# Mutating a minibinder against a DUF2218 domain

A phenylalanine in a loop, with an arginine right beside it, marks this binding site on a DUF2218 domain-containing protein from an unclassified Shimia. Nearby helices add histidines, glutamines and more basic side chains. The binder is a helical protein of 68 residues.

Target sequence: MTSLSQTTILSPKARGYVTQLTQHFGHKIRVEHVESESECTAVFHFSAGTAHVRADEKSLTLSARAATVGQLRQVEDIIGAHLERFAFREDLRVVWSEENSIE

Starting binder: QKEILDNIYDKLMQNLTWDQMKEVLKEGVEQMPGEFKKAFAPFDFDNLSDDDFMKVLDIMREIYKALQ

The predicted pose of the binder on its target:
């Protein structure tokens, strides 16, 4: 059974945040980072689960995935809180969907 | 002070390595007036841990909010 959550944040700084998160975590965990002209993506392999981050010119989409709801909350807290701290000039708040996969 | 924080924020948005991001914080704090610079006295910017990096950002956010 897999628990999922997602959020989309409008920000013209979205690509910068992906770089910052990748650099902060990339020497501690496995991070897969891909850049293109139109978007960039990163996958963060935390012990509790994974976070998928995608940015284009206007927005940042975060997706969290874990085996349990408790682990899902851990992934959400780690990636979301760090984003908010890097965004010290913006009044950016990460609010996750409460949807879970029931399979 | 706000201009210094804006410059730090803008530099951190560039495509930097982790070591370069730490250097941005070091240089930016060094430029602050003495009253704000004291808030950063506990940190060793030549040997900044990941957690301390984030704590520096927390203080910058508090200063930024106070200037608005």
């Amino acid at each position: 059974m897999t628990s999922l959550s997602q959020t989309t944040i409008l920000s013209p700084k979205a690509r910068g945040y992906v770089t910052q998160l990748t650099q902060h975590f990339g020497h501690k965990i496995r991070v897969e980072h891909v850049e293109s002209e139109s978007e960039c993506t990163a996958v963060f392999h935390f012990s509790a689960g994974t976070a998928h981050v995608r940015a284009d010119e206007k927005s940042l989409t975060l997706s969290a995935r874990a085996a349990t709801v408790g682990q899902l909350r851990q992934v959400e807290d780690i990636i979301g809180a760090h984003l908010e701290r890097f965004a010290f000039r913006e009044d950016l708040r990460v609010v996750w969907s409460e949807e879970n996969s029931i399979e | 002070q706000k201009e210094i924080l804006d410059n730090i924020y803008d530099k951190l948005m560039q495509n930097l390595t982790w070591d370069q991001m730490k250097e941005v914080l070091k240089e930016g704090v060094e430029q602050m007036p003495g009253e704000f610079k004291k808030a950063f006295a506990p940190f060793d910017f030549d040997n900044l841990s990941d957690d301390d990096f984030m704590k520096v950002l927390d203080i910058m956010r508090e200063i930024y909010k106070a200037l608005q």

Every complex here is modeled, and every binding outcome is a prediction rather than a measurement. Each mutant is compared with the parent, the best design up to that point. Mutations are always in the binder.

## L12D

Leu12, in binder helix 1, hydrogen-bonds through its backbone to target Gln20. The predicted result of L12D is a large regression from the parent. Asp12 holds no steady contact, and binder Asp6 and Tyr9 lose touch with target Arg89. Aspartate suits helices poorly and may unsettle this stretch.

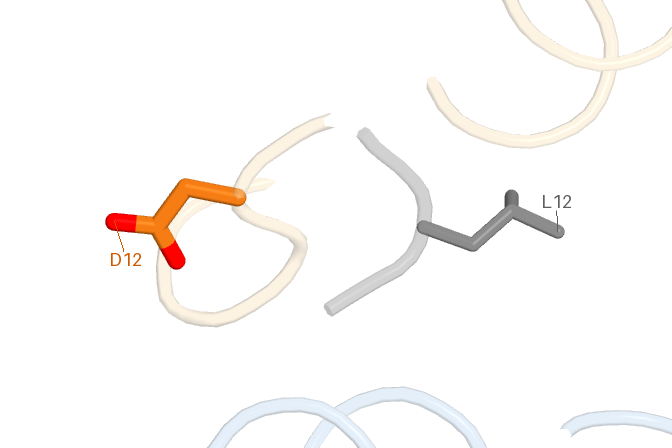
L12D, with the old binder laid onto the new pose (old side chain gray, new orange); target residues, blue in close-ups, are too distant to draw here. The close-ups each come from a single predicted structure, whose polar contacts are dashed; the description keeps to bonds found in a majority of the models.

## M21S

Met21, in binder helix 2, rests against target Thr19, Gln20 and Gln23. Relative to the parent, M21S is predicted to bind far more poorly. Ser21 makes no lasting contact, probably because it is too short to fill the space.

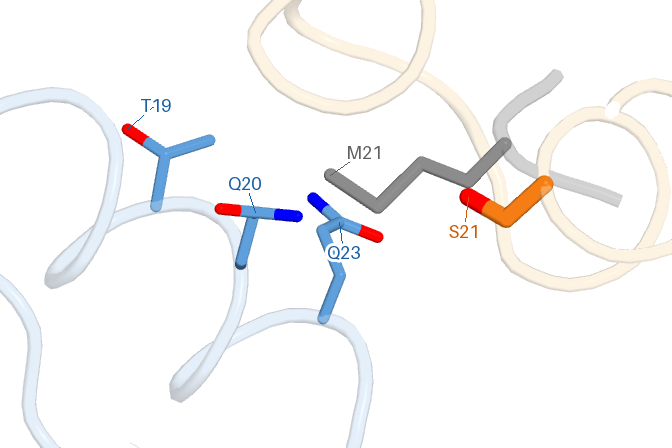
M21S with target Thr19, Gln20 and Gln23.

## Q14K

Gln14, in a binder loop, only grazes target Thr19. With Q14K, modeled binding appears diminished. Lys14 finds no stable partner. The contacts do not explain the loss, though added positive charge may suit this basic site poorly.

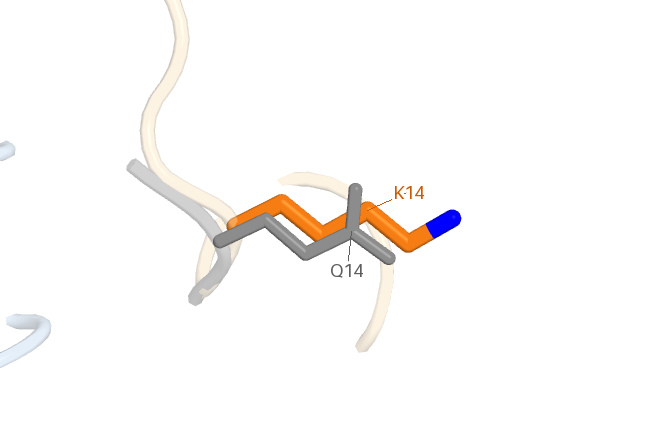
Q14K, with no target residue near enough to draw.

## I8L

Ile8, in binder helix 1, just brushes target Phe88. For I8L, the prediction is essentially no change. Leu8 settles against the ring, but this closer fit does not displace the parent.

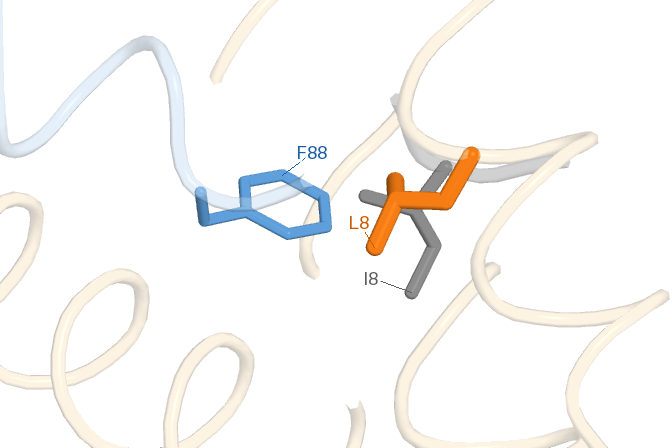
I8L with target Phe88.

## M54Q

Met54, in binder helix 4, nestles among target His24, His82, Arg85 and Phe86. M54Q makes a poorer predicted binder than the parent. Gln54 hydrogen-bonds to His24 and Arg85 but leaves Phe86. The new bonds probably fail to repay the lost nonpolar packing and the cost of stripping water from an amide.

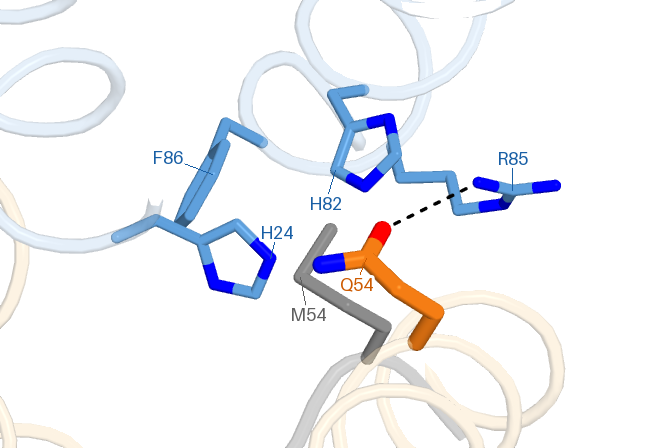
M54Q with target His24, His82, Arg85 and Phe86.

## Q14L

The parent still has Gln14, at the fringe of target Thr19. With Q14L, computed binding appears unaffected. Leu14 is just as peripheral, suggesting that either neutral side chain will do. Glutamine stays.

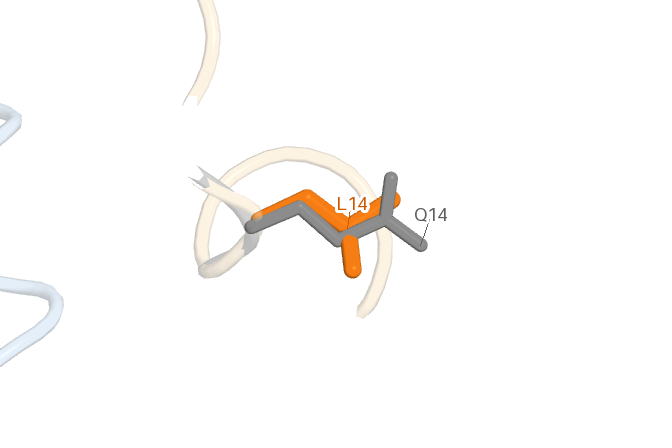
Q14L, with no target residue close enough to show.

## M60Y

Met60, in binder helix 4, lies against target Phe88. M60Y comes out as a predicted regression. Tyr60 still meets Phe88, so the contacts offer no clear cause; a large, rigid ring may fit awkwardly here.

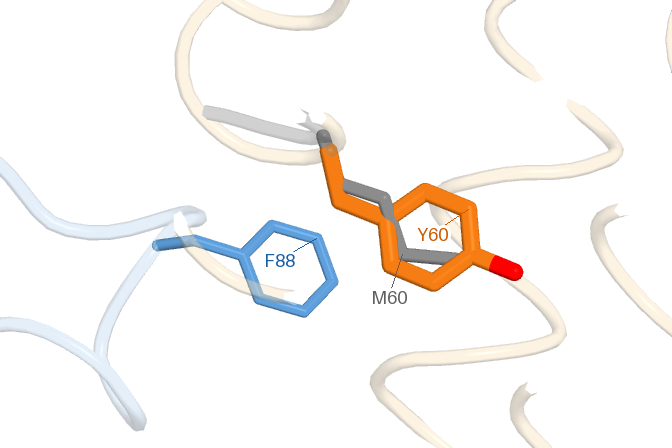
M60Y with target Phe88.

## D10L

Asp10, in binder helix 1, forms a salt bridge with target Arg89. Against the parent, D10L is expected to bind less well. Leu10 only skims target Lys13 and Arg89, and the missing charge pair is the likely cost.

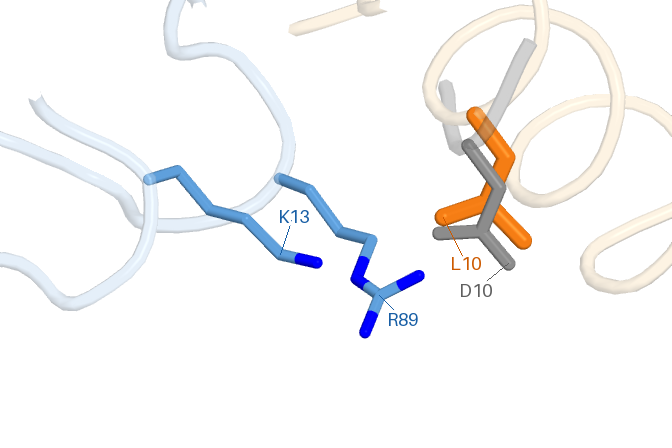
D10L with target Lys13 and Arg89.

## M60I

Met60 again provides the starting contact with target Phe88. With M60I, predicted binding appears enhanced, and this mutant becomes the parent. Ile60 keeps the contact, while binder Tyr64 also reaches Phe88 and Met21 reaches target Phe86. Those extra contacts occur in poorer mutants too, so the gain may instead reflect a compact, less flexible hydrophobic side chain fitting the ring better.

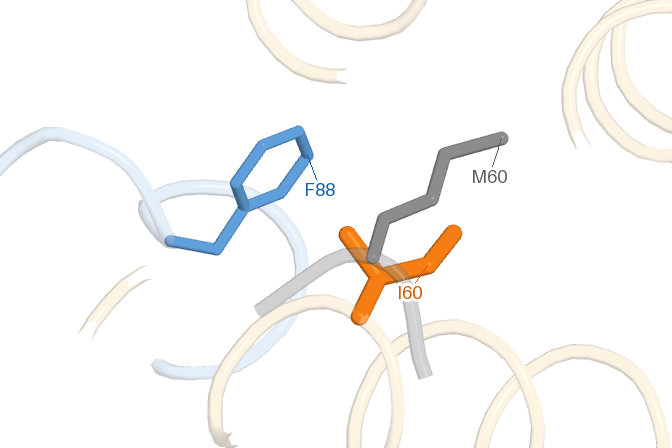
M60I with target Phe88.

## T17V

Thr17, in a binder loop, lightly touches target Gln23. Added to M60I, T17V brings no real change in predicted binding. Val17 is similar in shape and equally marginal, so the hydroxyl seems to matter little. The parent keeps threonine.

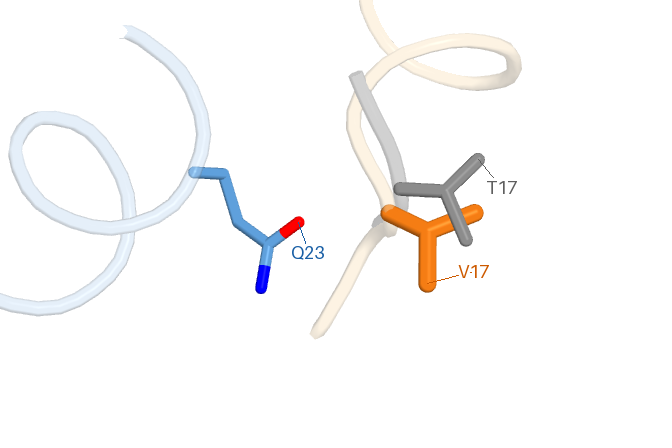
T17V with target Gln23.

## R61K

Arg61, in binder helix 4, leans on target Phe88 and Arg85, despite sharing the latter's charge. Relative to the parent, R61K gives a weaker predicted binder. Lys61 retains only Phe88. Arginine's flat guanidinium group may offer a packing surface that lysine cannot match.

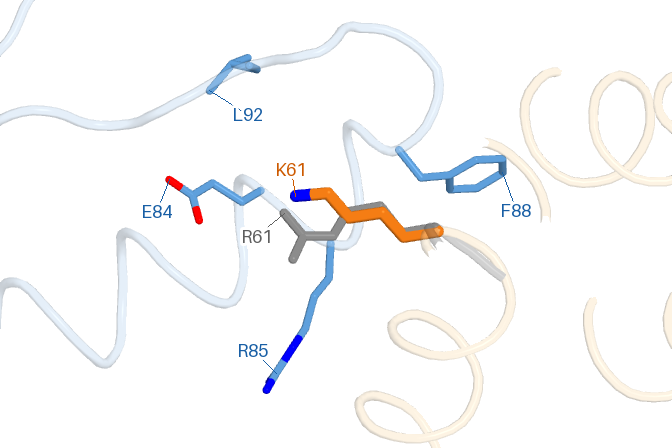
R61K with target Glu84, Arg85, Phe88 and Leu92.

## W18D

Trp18, in binder helix 2, covers target His24 and His27 and hydrogen-bonds to His27. With W18D, modeled binding appears sharply diminished. Asp18 hydrogen-bonds to His24 and forms a salt bridge with target Lys28, while binder Asp50 loses both histidines and Met54 loses His24. The new carboxylate may be competing with Asp50 for the same patch.

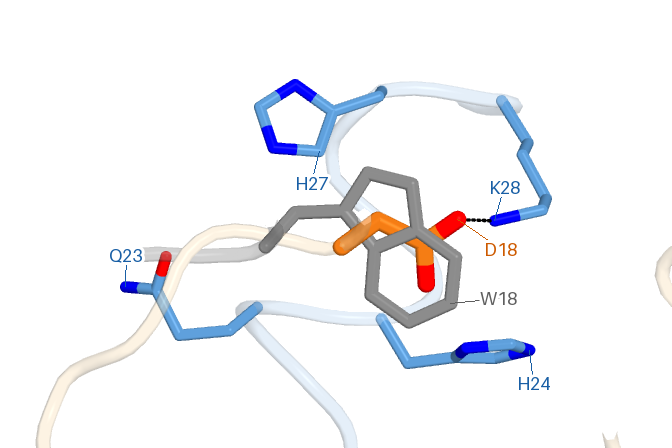
W18D with target Gln23, His24, His27 and Lys28.

## W18S

The parent retains Trp18 against target His24 and His27. W18S registers as a predicted improvement and is carried forward with M60I. Ser18 hardly reaches target Gln23 and His27, and binder Arg61 no longer has its charge close to target Arg85. The tryptophan thus seems dispensable, and a small neutral residue may let the interface settle without disturbing Asp50.

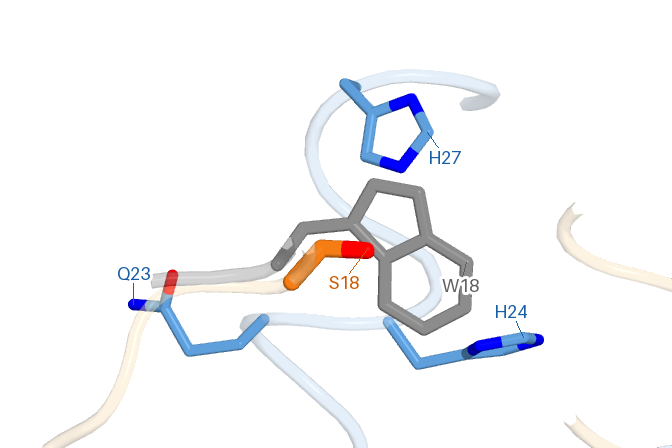
W18S with target Gln23, His24 and His27.

## D50R

Asp50, in binder helix 4, sits against target His24, hydrogen-bonds to His27 and forms a salt bridge with Lys28. Compared with the parent, D50R is predicted to be a much poorer binder. No reliable binding arrangement emerges, so new contacts cannot be assigned. Placing a long, positive side chain opposite Lys28 is a plausible cause.

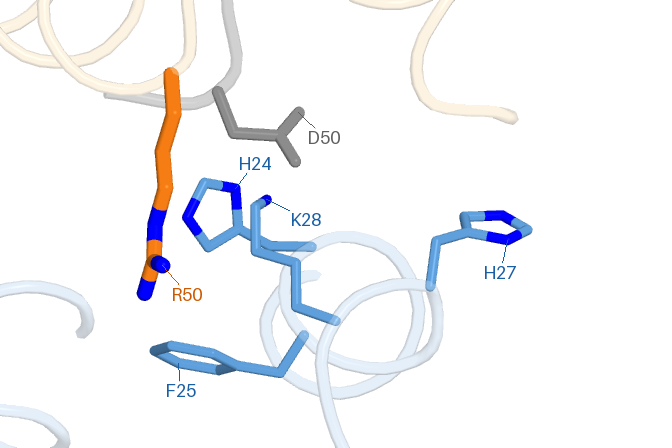
D50R with target His24, Phe25, His27 and Lys28.

## I60N

The parent's Ile60 presses against target Phe88. With I60N, computed binding appears greatly diminished. Asn60 still touches the ring, but binder Arg61 loses the salt bridge it makes to target Glu84 in the parent. A polar amide is probably a poor partner for Phe88. Every residue tried here contacts that ring, so shape and chemistry seem to decide the outcome.

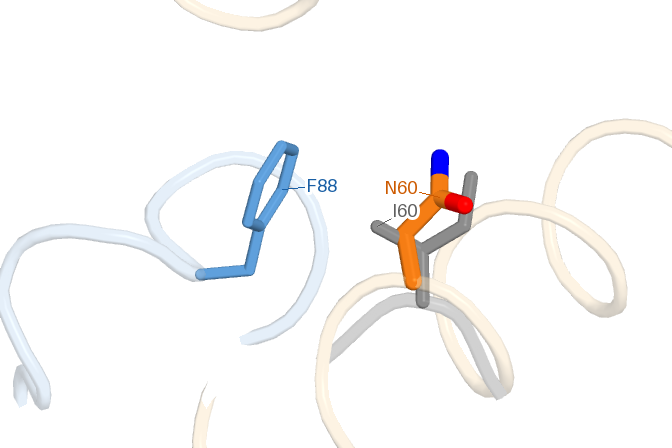
I60N with target Phe88.

## D50S

Binder Asp50 engages target His24, His27 and Lys28. The prediction for D50S is a steep regression. Ser50 only brushes His24 and Lys28, and binder Phe53 comes away from target Phe86. Neighboring binder Asp51 takes up a salt bridge to Lys28, but apparently cannot stand in for a carboxylate at position 50.

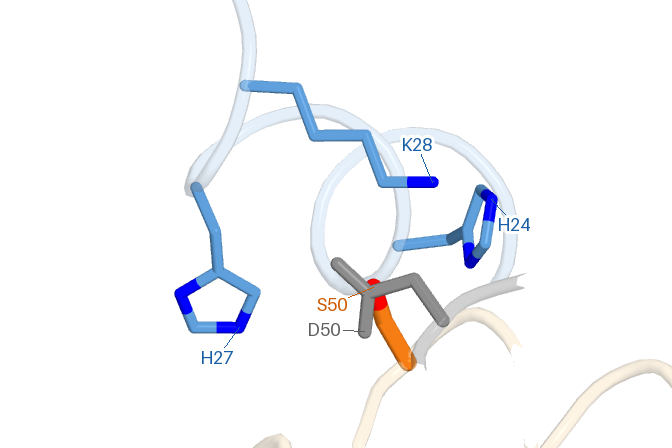
D50S with target His24, His27 and Lys28.

## D50L

Asp50 remains the parent's link to target His27 and Lys28. D50L yields a far poorer predicted binder, and the model cannot place it with confidence. Leucine is close to aspartate in size, but its side chain offers neither charge nor hydrogen bonding, which this spot appears to need.

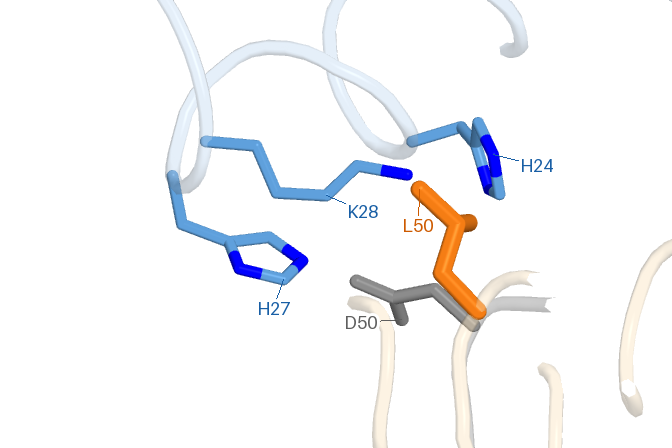
D50L laid onto the earlier design's pose, with target His24, His27 and Lys28.

## The resulting design

The best design carries M60I and W18S. It is predicted to bind far better than the starting binder, with a confidently modeled interface.

Final binder: QKEILDNIYDKLMQNLTSDQMKEVLKEGVEQMPGEFKKAFAPFDFDNLSDDDFMKVLDIIREIYKALQ

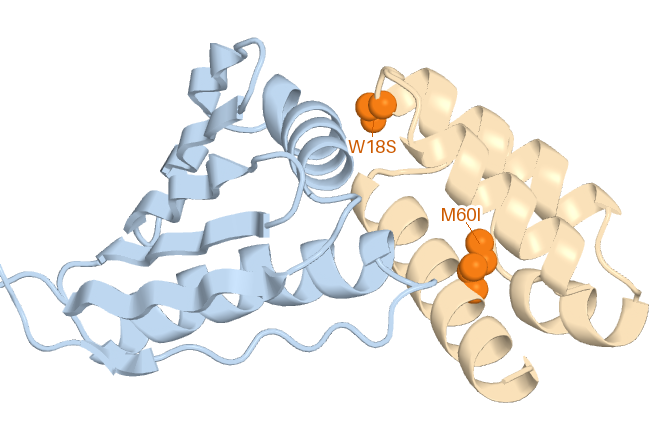
The whole final complex, with the target pale blue, the binder pale orange and the side chains changed from the start as orange spheres.

## What this target wants

The predictions favor a nonpolar center bordered by acidic side chains. Binder helix 4 covers target Phe86 and Phe88 with Phe53, Met54, Leu57, Ile60 and Tyr64. Position 60 does best with compact, hydrophobic isoleucine and worse with tyrosine or asparagine. Methionine is preferred to glutamine at 54 and to serine at 21, where it spans target Gln20, Gln23 and Phe86. Leu12 is worth keeping, although its bond to target Gln20 comes from the backbone. Binder Tyr9 and Met13 also lie in the interface, against target Tyr17, but go untested.

At the border, the models strongly favor binder Asp50 facing target His24, His27 and Lys28, since basic, small polar and hydrophobic replacements all cost heavily. Binder Asp6 and Asp10 pair with target Arg89, and Asp58 with Arg85. Binder position 61 prefers arginine to lysine, and in the final design it touches target Phe88 and pairs with Glu84.

Charge must be well placed: the predictions disfavor aspartate at binder positions 12 and 18 and lysine at 14. Position 18 does best with small, neutral serine, while 8, 14 and 17 tolerate the neutral swaps tried without gaining from them.